# Shaping a minibinder against a STAS domain

Target sequence: MINVELDSKKKAVKVTASGMLKADEVNSYLNELQEIVKKIDPSQYALIIDAREQKAIAPDALPCLEKALKLYTEIPFAKRFSVVLESAVAMQQVKRVGKDEVDQFIMVTSVEEVYKNL

Starting binder sequence: DSSFPSAEDEEELKAVFSPEIFKMIKQFLKFLEEEDDAEEQFMLIEVVEPEIIYMIEEEAEEGGDEETVYRAMMVLRDLVRRLRRRVRRRRRR

A model of the two together, with the target as the first chain:
């Protein structure tokens, strides 16, 4: 499962992921993210990825995740935050497909930590 | 094996794998126990095995010896085989 929501008051685009991530879920989410980005000035918004409950990424979703990671770095968000993943498997998969992109994220331990630093 | 992994199996995993890989294996086993759907369990195994292989190979490049790598690969193969068999047995009509 992966969801995106816009918080106009906090100036944040928040992505939440859980369980086993599948290719069709990533593709659907990317379409929704791009529609949200059209409605805002991304340079005024933080991207927040909260994947603490994500267990793993299906093999057919890895190319889609790689595309998503590149897209996050191409959209000119003011800042990019990622809540530290709890799953070692998911963290290894992300590092393997997008290490350079992940290095552009500020790692935090909670979403509340992000909001304290906006 | 209805009792897999036993305490003896865990001691072997701890002895053969680095602390980092062993921690990943323990977390993987927990995810597998929490998952009720057999197809999701098979997918979890399919996902985790290559990631552990990648980590073993990275550790070998940093100074591992061939015997350690070979043993880790063989223990991993046995682990995966036993887990797949357990999932098949749990898939009851």
């Amino acid at each position: 499962m992966i969801n995106v929501e816009l918080d106009s008051k906090k100036k944040a685009v928040k992505v939440t992921a859980s369980g086993m991530l599948k290719a069709d879920e990533v593709n659907s989410y990317l379409n929704e993210l791009q529609e949200i980005v059209k409605k805002i000035d991304p340079s005024q918004y933080a991207l927040i990825i909260d994947a603490r409950e994500q267990k793993a990424i299906a093999p057919d979703a890895l190319p889609c995740l790689e595309k998503a990671l590149k897209l996050y770095t191409e959209i000119p968000f003011a800042k990019r935050f990622s809540v530290v993943l709890e799953s070692a498997v998911a963290m290894q998969q992300v590092k393997r497909v997008g290490k350079d992109e992940v290095d552009q994220f500020i790692m935090v331990t909670s979403v509340e930590e992000v909001y304290k630093n906006l | 094996d209805s009792s897999f992994p036993s305490a003896e199996d865990e001691e072997e995993l701890k002895a053969v794998f680095s602390p980092e890989i062993f921690k990943m294996i323990k977390q993987f086993l927990k995810f597998l126990e929490e998952e009720d759907d057999a197809e999701e369990q098979f997918m979890l195994i399919e996902v985790v095995e290559p990631e552990i292989i990648y980590m073993i190979e990275e550790e070998a490049e940093e100074g591992g010896d061939e015997e350690t790598v070979y043993r880790a690969m063989m223990v991993l193969r046995d682990l995966v085989r036993r887990l797949r068999r357990r999932v098949r047995r749990r898939r009851r009509r």

The target was a STAS domain-containing protein from Oscillospiraceae. Its site combined loop residues, including Met20, Lys22, Lys55 and Ser87, with helical ones, including Pro59, Ala88, Val89, Gln92, Gln93 and Arg96. The 93-residue binder met this surface with its second and third helices.

All structures and changes in binding here came from computation, not experiment. Every mutation was in the binder, and each variant was built from and compared with the reference, the best design up to that point.

## Variant 1

Phe31Gln gave a large predicted loss. The ring had rested against the target's Lys55 and Ser87, and with glutamine there the model found no reliable placement for the binder. In this background, the ring's nonpolar surface apparently mattered.

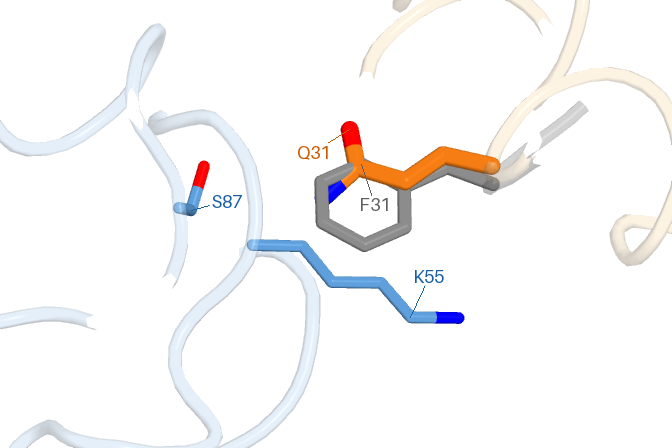
Phe31Gln near target Lys55 and Ser87, with the old side chain gray, the new one orange and the target's residues blue. The close-ups each come from a single predicted structure, whose polar contacts are dashed; the text follows the consensus of the predictions, so the two can differ.

## Variant 2

Leu44Phe left predicted affinity essentially unchanged. Leucine had touched the target's Met20, and phenylalanine also reached Lys55 and Ala56. There seemed to be room for a ring, but no reward for it.

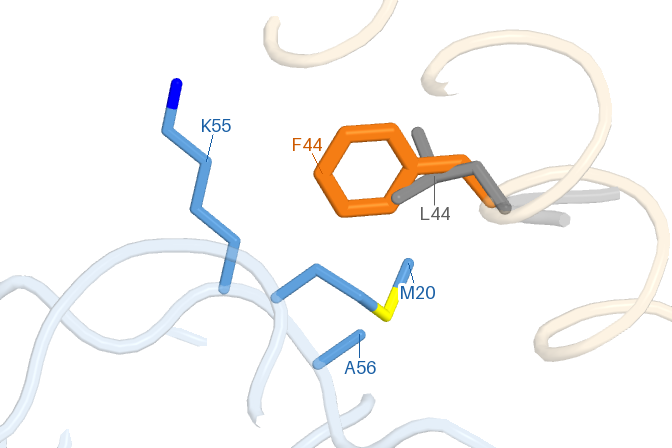
Leu44Phe with target Met20, Lys55 and Ala56.

## Variant 3

Phe31Val+Glu34Arg+Glu40Asp+Glu46Lys scored far below the reference. Positions 31, 34 and 46 lost steady contact, and the shorter Asp40 gave up the salt bridge to target Lys22. Binder Glu35 took over pairing with target Lys55, but adding positive charge near a lysine-bearing surface may still have been costly.

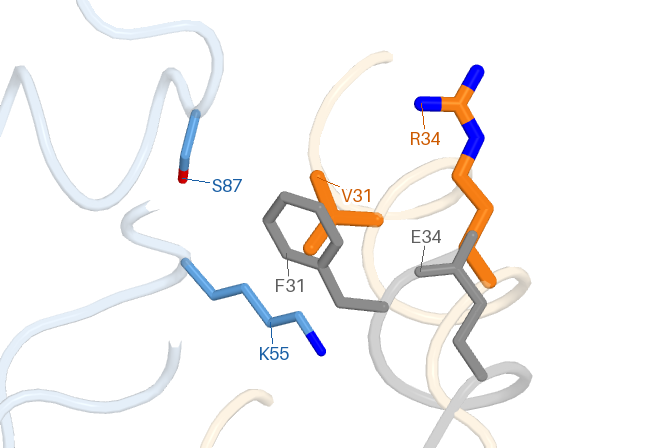
Phe31Val and Glu34Arg with target Lys55 and Ser87.

## Variant 4

Met24Phe came out about level in the prediction. The ring covered the same target residues as methionine: Ala88, Val89 and Gln92. Nearby, the binder's Gln27 lost its hydrogen bonds to the target backbone, while its Phe28 gained Val89 and its Glu35 paired with Lys55, changes that may have cancelled out.

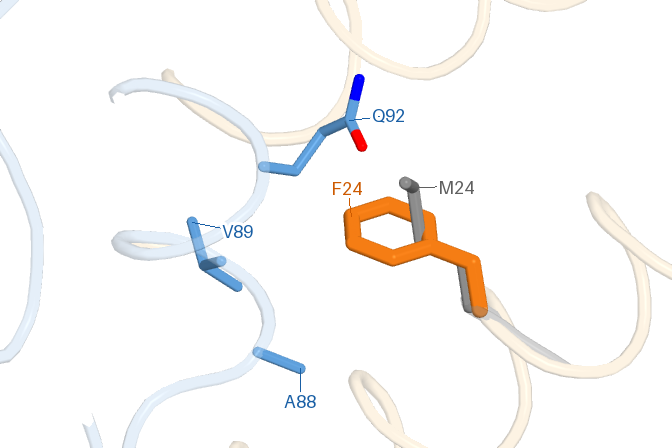
Met24Phe with target Ala88, Val89 and Gln92, the old binder laid onto the new pose.

## Variant 5

Val16Thr+Met24Phe+Met43Glu+Val47Ile was much less likely to bind, by the model. Position 16 stayed outside the interface, and Phe24 and Ile47 kept their predecessors' partners. Glu43 exchanged methionine's contacts with target Met20, Lys22 and Ala58 for a salt bridge to Lys22, and binder Glu34 lost its bridge to Lys55. Lost nonpolar contact was a plausible cause, though not an isolated one.

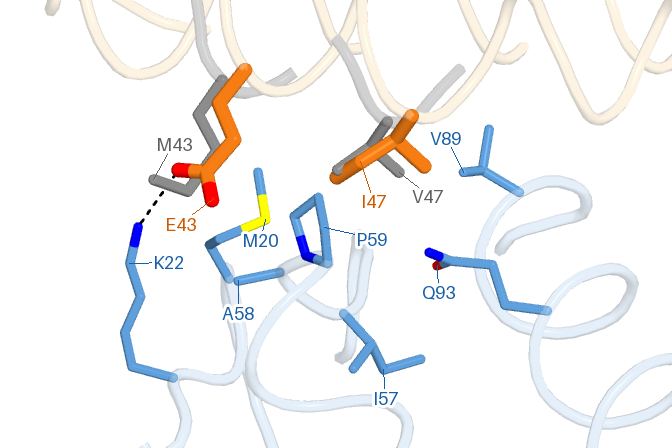
Val47Ile and Met43Glu with target Met20, Lys22, Pro59 and their neighbors.

## Variant 6

With Met43Val, predicted affinity decreased sharply. Methionine had stretched across the target's Met20, Lys22 and Ala58, whereas valine only grazed Met20. Being hydrophobic was evidently not enough here; the side chain seemed to need reach.

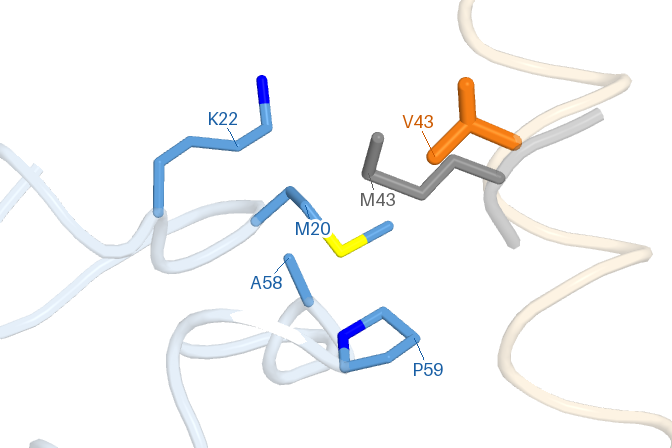
Met43Val with target Met20, Lys22, Ala58 and Pro59.

## Variant 7

Glu51Lys fell far behind in the prediction. Glutamate had lain against the target's Gln92 and Gln93 and formed a salt bridge with Arg96. The variant had no dependable pose, plausibly because charge reversal turned that attraction into repulsion.

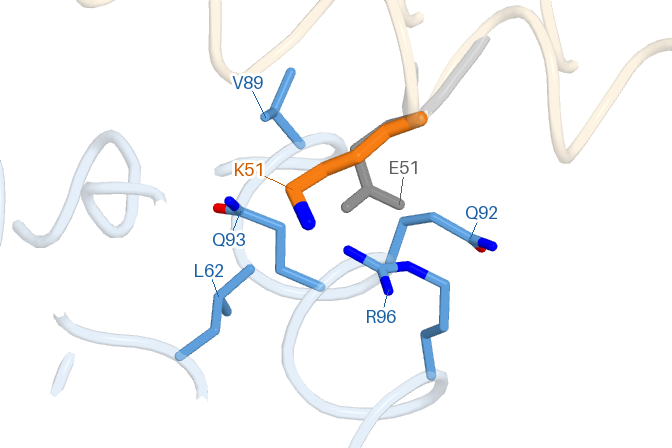
Glu51Lys near target Gln92, Gln93 and Arg96, the variant laid onto the earlier design's pose.

## Variant 8

Gln27Leu+Met43Phe+Glu51Asp+Tyr54Leu produced a large predicted loss, and the binder could not be placed with confidence. Leu27 could not make glutamine's side-chain hydrogen bonds to the backbone of target Glu86 and Ala88, and both binder residues facing Arg96 had been shortened. No single mutation could be blamed.

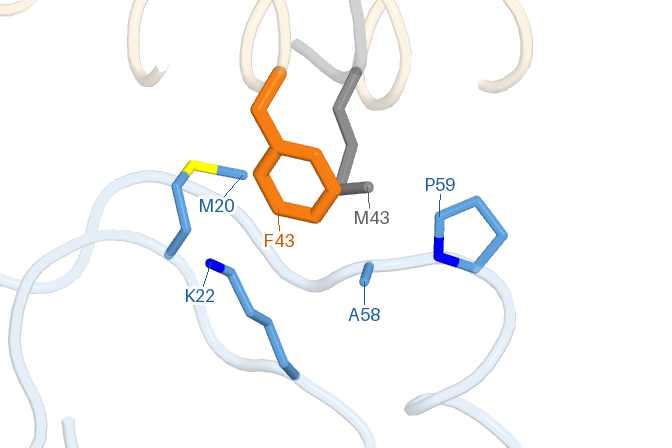
Met43Phe with target Met20, Lys22, Ala58 and Pro59.

## Variant 9

Met43Phe alone scored below the reference. The ring retained the target's Met20, Lys22 and Ala58, although binder Glu51 lost touch with Gln92. Taken with the valine result, this suggested that methionine's flexibility counted as well as its length.

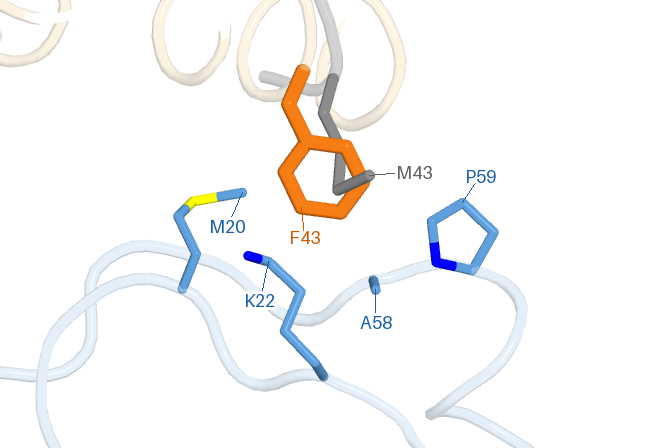
The single mutation Met43Phe with target Met20, Lys22, Ala58 and Pro59.

## Variant 10

For Gln27Arg+Leu44Ile+Glu46Val+Glu58Asn, predicted affinity dropped steeply, and no trustworthy pose emerged. The original residues had met the target's Glu86 to Ala88 stretch, Met20, Pro59 and, faintly, Gln92. Two new beta-branched residues may have strained the binder's third helix, but the contacts could not settle the cause.

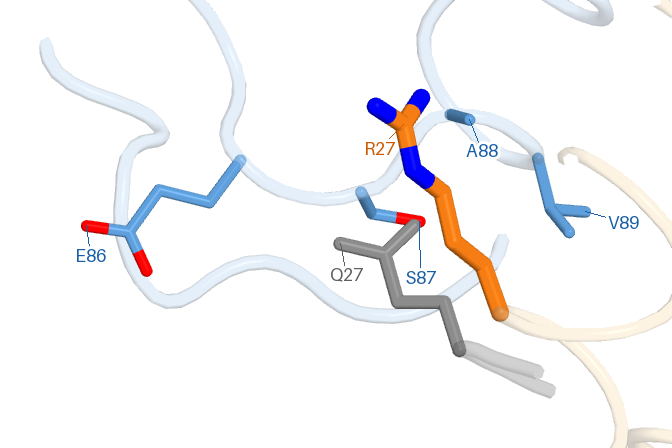
Gln27Arg with target Glu86, Ser87, Ala88 and Val89.

## Variant 11

Glu40Ser was less likely to bind, by the model. Serine, short and uncharged, lost the salt bridge to target Lys22 and found no steady partner. A new bridge from binder Glu35 to target Lys55 apparently did not compensate.

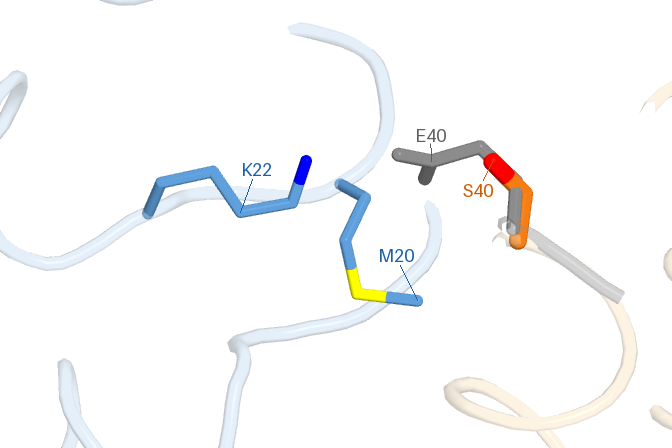
Glu40Ser with target Met20 and Lys22.

## Variant 12

Lys30Arg+Phe31Asn+Val47Ala+Tyr54His scored about the same as the reference. Asn31 kept target Lys55 but not Ser87, Ala47 kept Pro59 but not Met20, and His54 replaced tyrosine against Arg96. Position 30 remained uninvolved. In this company, then, a polar residue at 31 was tolerated.

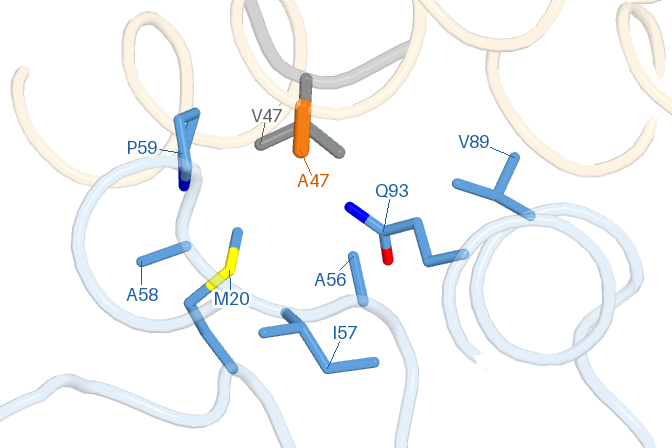
Val47Ala with target Met20, Pro59 and surrounding residues.

## Variant 13

Gln27Glu+Phe31Leu+Leu44Tyr+Glu58Gln came out behind in the prediction. Glu27 kept a hydrogen bond to the target's Ala88 backbone but not to Glu86, Leu31 lost Ser87, and Gln58 made no steady contact. Tyr44 spread onto target Lys55 and Ala56, while binder Glu34 lost its bridge to Lys55. The weakened polar pairing may have outweighed the added surface.

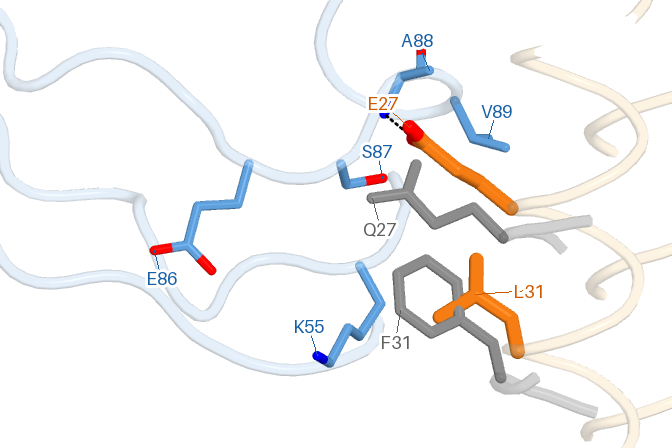
Gln27Glu and Phe31Leu with target Lys55 and Glu86 through Val89.

## Variant 14

Met24Phe+Phe31Gln+Tyr54His+Glu58Asp gave a predicted gain and became the reference, with all four mutations carried forward. Where phenylalanine had only lain against the target, Gln31 hydrogen-bonded to Ser87 and to the backbone of Lys55 and Val89. Phe24 and His54 kept the old partners, and Asp58 had no steady contact.

As in variant 4, binder Gln27 gave up its hydrogen bonds, Phe28 met target Val89, and Glu35 paired with target Lys55. Gln31 alone had been heavily penalized, so its partners perhaps positioned the amide to bond. The credit belonged to the combination.

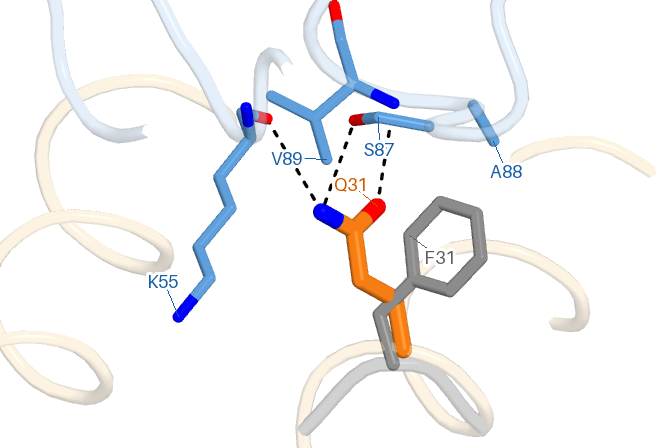
Phe31Gln with target Lys55, Ser87, Ala88 and Val89, the old binder laid onto the new pose.

## Variant 15

Phe24Leu+Glu35Lys+Val47Ile+Glu51Asp scored far below the new reference and had no reliable pose. It put a positive charge where glutamate had paired with target Lys55, and shortened the acid facing Arg96. Either could have hurt, as could the size changes at 24 and 47.

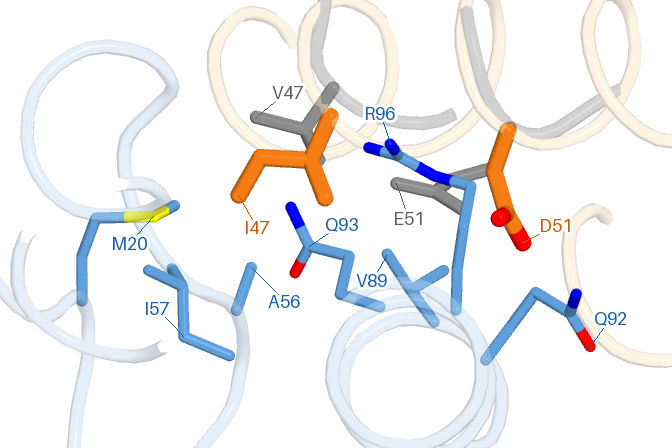
Val47Ile and Glu51Asp near target Val89, Gln93 and Arg96, the variant laid onto the earlier design's pose.

## Variant 16

With Phe24Tyr+Phe28Met+Glu40Met+Met55Pro, predicted affinity decreased. Tyr24 retained only the target's Gln92, while Met28 covered Ala88, Val89 and Gln92. Met40 made nonpolar contacts but forfeited the salt bridge, which in this reference ran to target Lys55. The binder's Pro55 no longer reached Gln92 and may have distorted its helix.

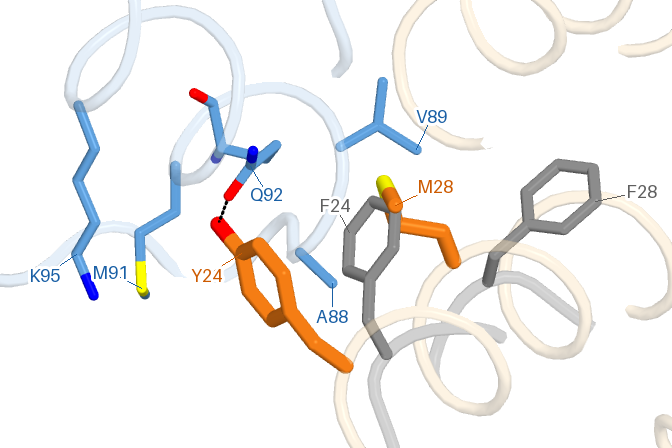
Phe24Tyr and Phe28Met with target Ala88, Val89, Met91, Gln92 and Lys95.

## Variant 17

Gln31Asp brought a predicted loss. Glutamine's network with target Lys55, Ser87 and Val89 gave way to a hydrogen bond with the Ala88 backbone. Aspartate is shorter and cannot donate hydrogen bonds, so it probably could not span the two target segments as the amide had.

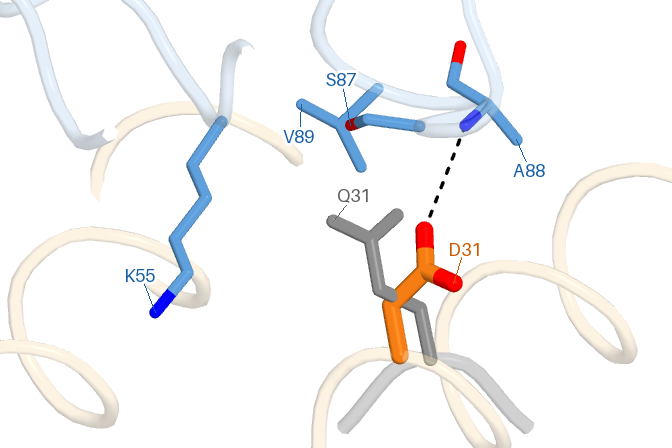
Gln31Asp with target Lys55, Ser87, Ala88 and Val89.

## Variant 18

Val47Ala came out ahead in the prediction and was carried into the next reference. Valine had pressed against target Pro59, whereas alanine only brushed Ala56, Ile57, Pro59, Val89 and Gln93. Meanwhile, binder Glu40 and Leu44 gained contact with Met20, and Glu46 with Pro59. The smaller, helix-favoring residue probably let the third helix settle closer.

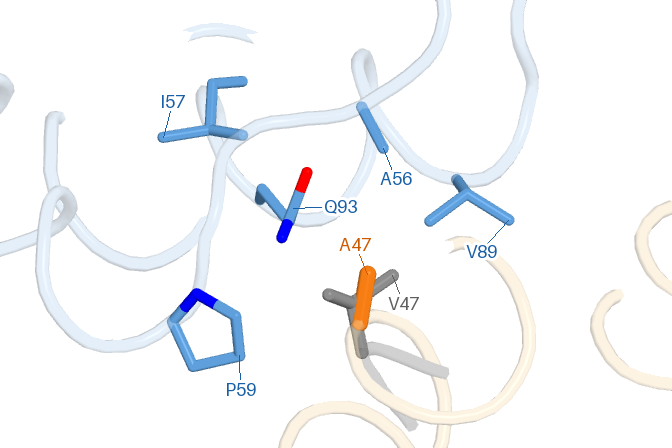
Val47Ala with target Ala56, Ile57, Pro59, Val89 and Gln93.

## Variant 19

Phe24Glu+Phe28His+Glu35Gln+Leu44Ala was far less likely to bind, by the model, and its placement was uncertain. It replaced hydrophobic side chains around target Val89 with polar or small ones and neutralized a partner of target Lys55. Their separate costs were unknown.

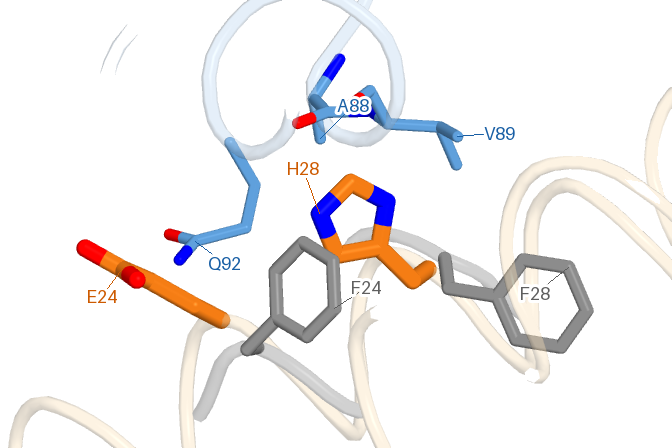
Phe24Glu and Phe28His with target Ala88, Val89 and Gln92, the variant laid onto the earlier design's pose.

## What the predictions favored

The best design was variant 18, which differed from the start by Met24Phe+Phe31Gln+Val47Ala+Tyr54His+Glu58Asp. It scored far above the starting binder, with a confidently modelled interface.

Final binder sequence: DSSFPSAEDEEELKAVFSPEIFKFIKQFLKQLEEEDDAEEQFMLIEAVEPEIIHMIEDEAEEGGDEETVYRAMMVLRDLVRRLRRRVRRRRRR

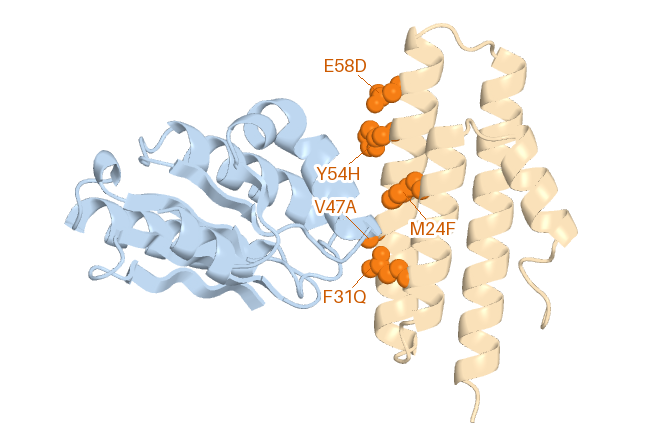
The final complex, with the target pale blue, the binder pale orange and side chains that differ from the start as orange spheres.

The predictions favored a hydrophobic cover over the target's Val89, supplied by binder Phe24, Phe28, Leu44 and Val48, with Met43 and Leu44 against target Met20. Position 43 did best with a long, flexible, nonpolar side chain, and position 47 with a small one. Position 31 favored glutamine bonding to the target's Ser87 and nearby backbone, but only alongside its companion mutations.

Around that core, the model preferred glutamates facing the target's positive charges: binder positions 35 and 40 toward Lys55, and 51 toward Arg96, where His54 also rested. The changes to avoid, by these predictions, were reversing the charge at 51, removing the acid at 40, putting valine or phenylalanine at 43, and shortening Gln31 to aspartate. Stripping the hydrophobic cover or shortening Glu51 also looked unfavorable, although those changes were seen only in combinations.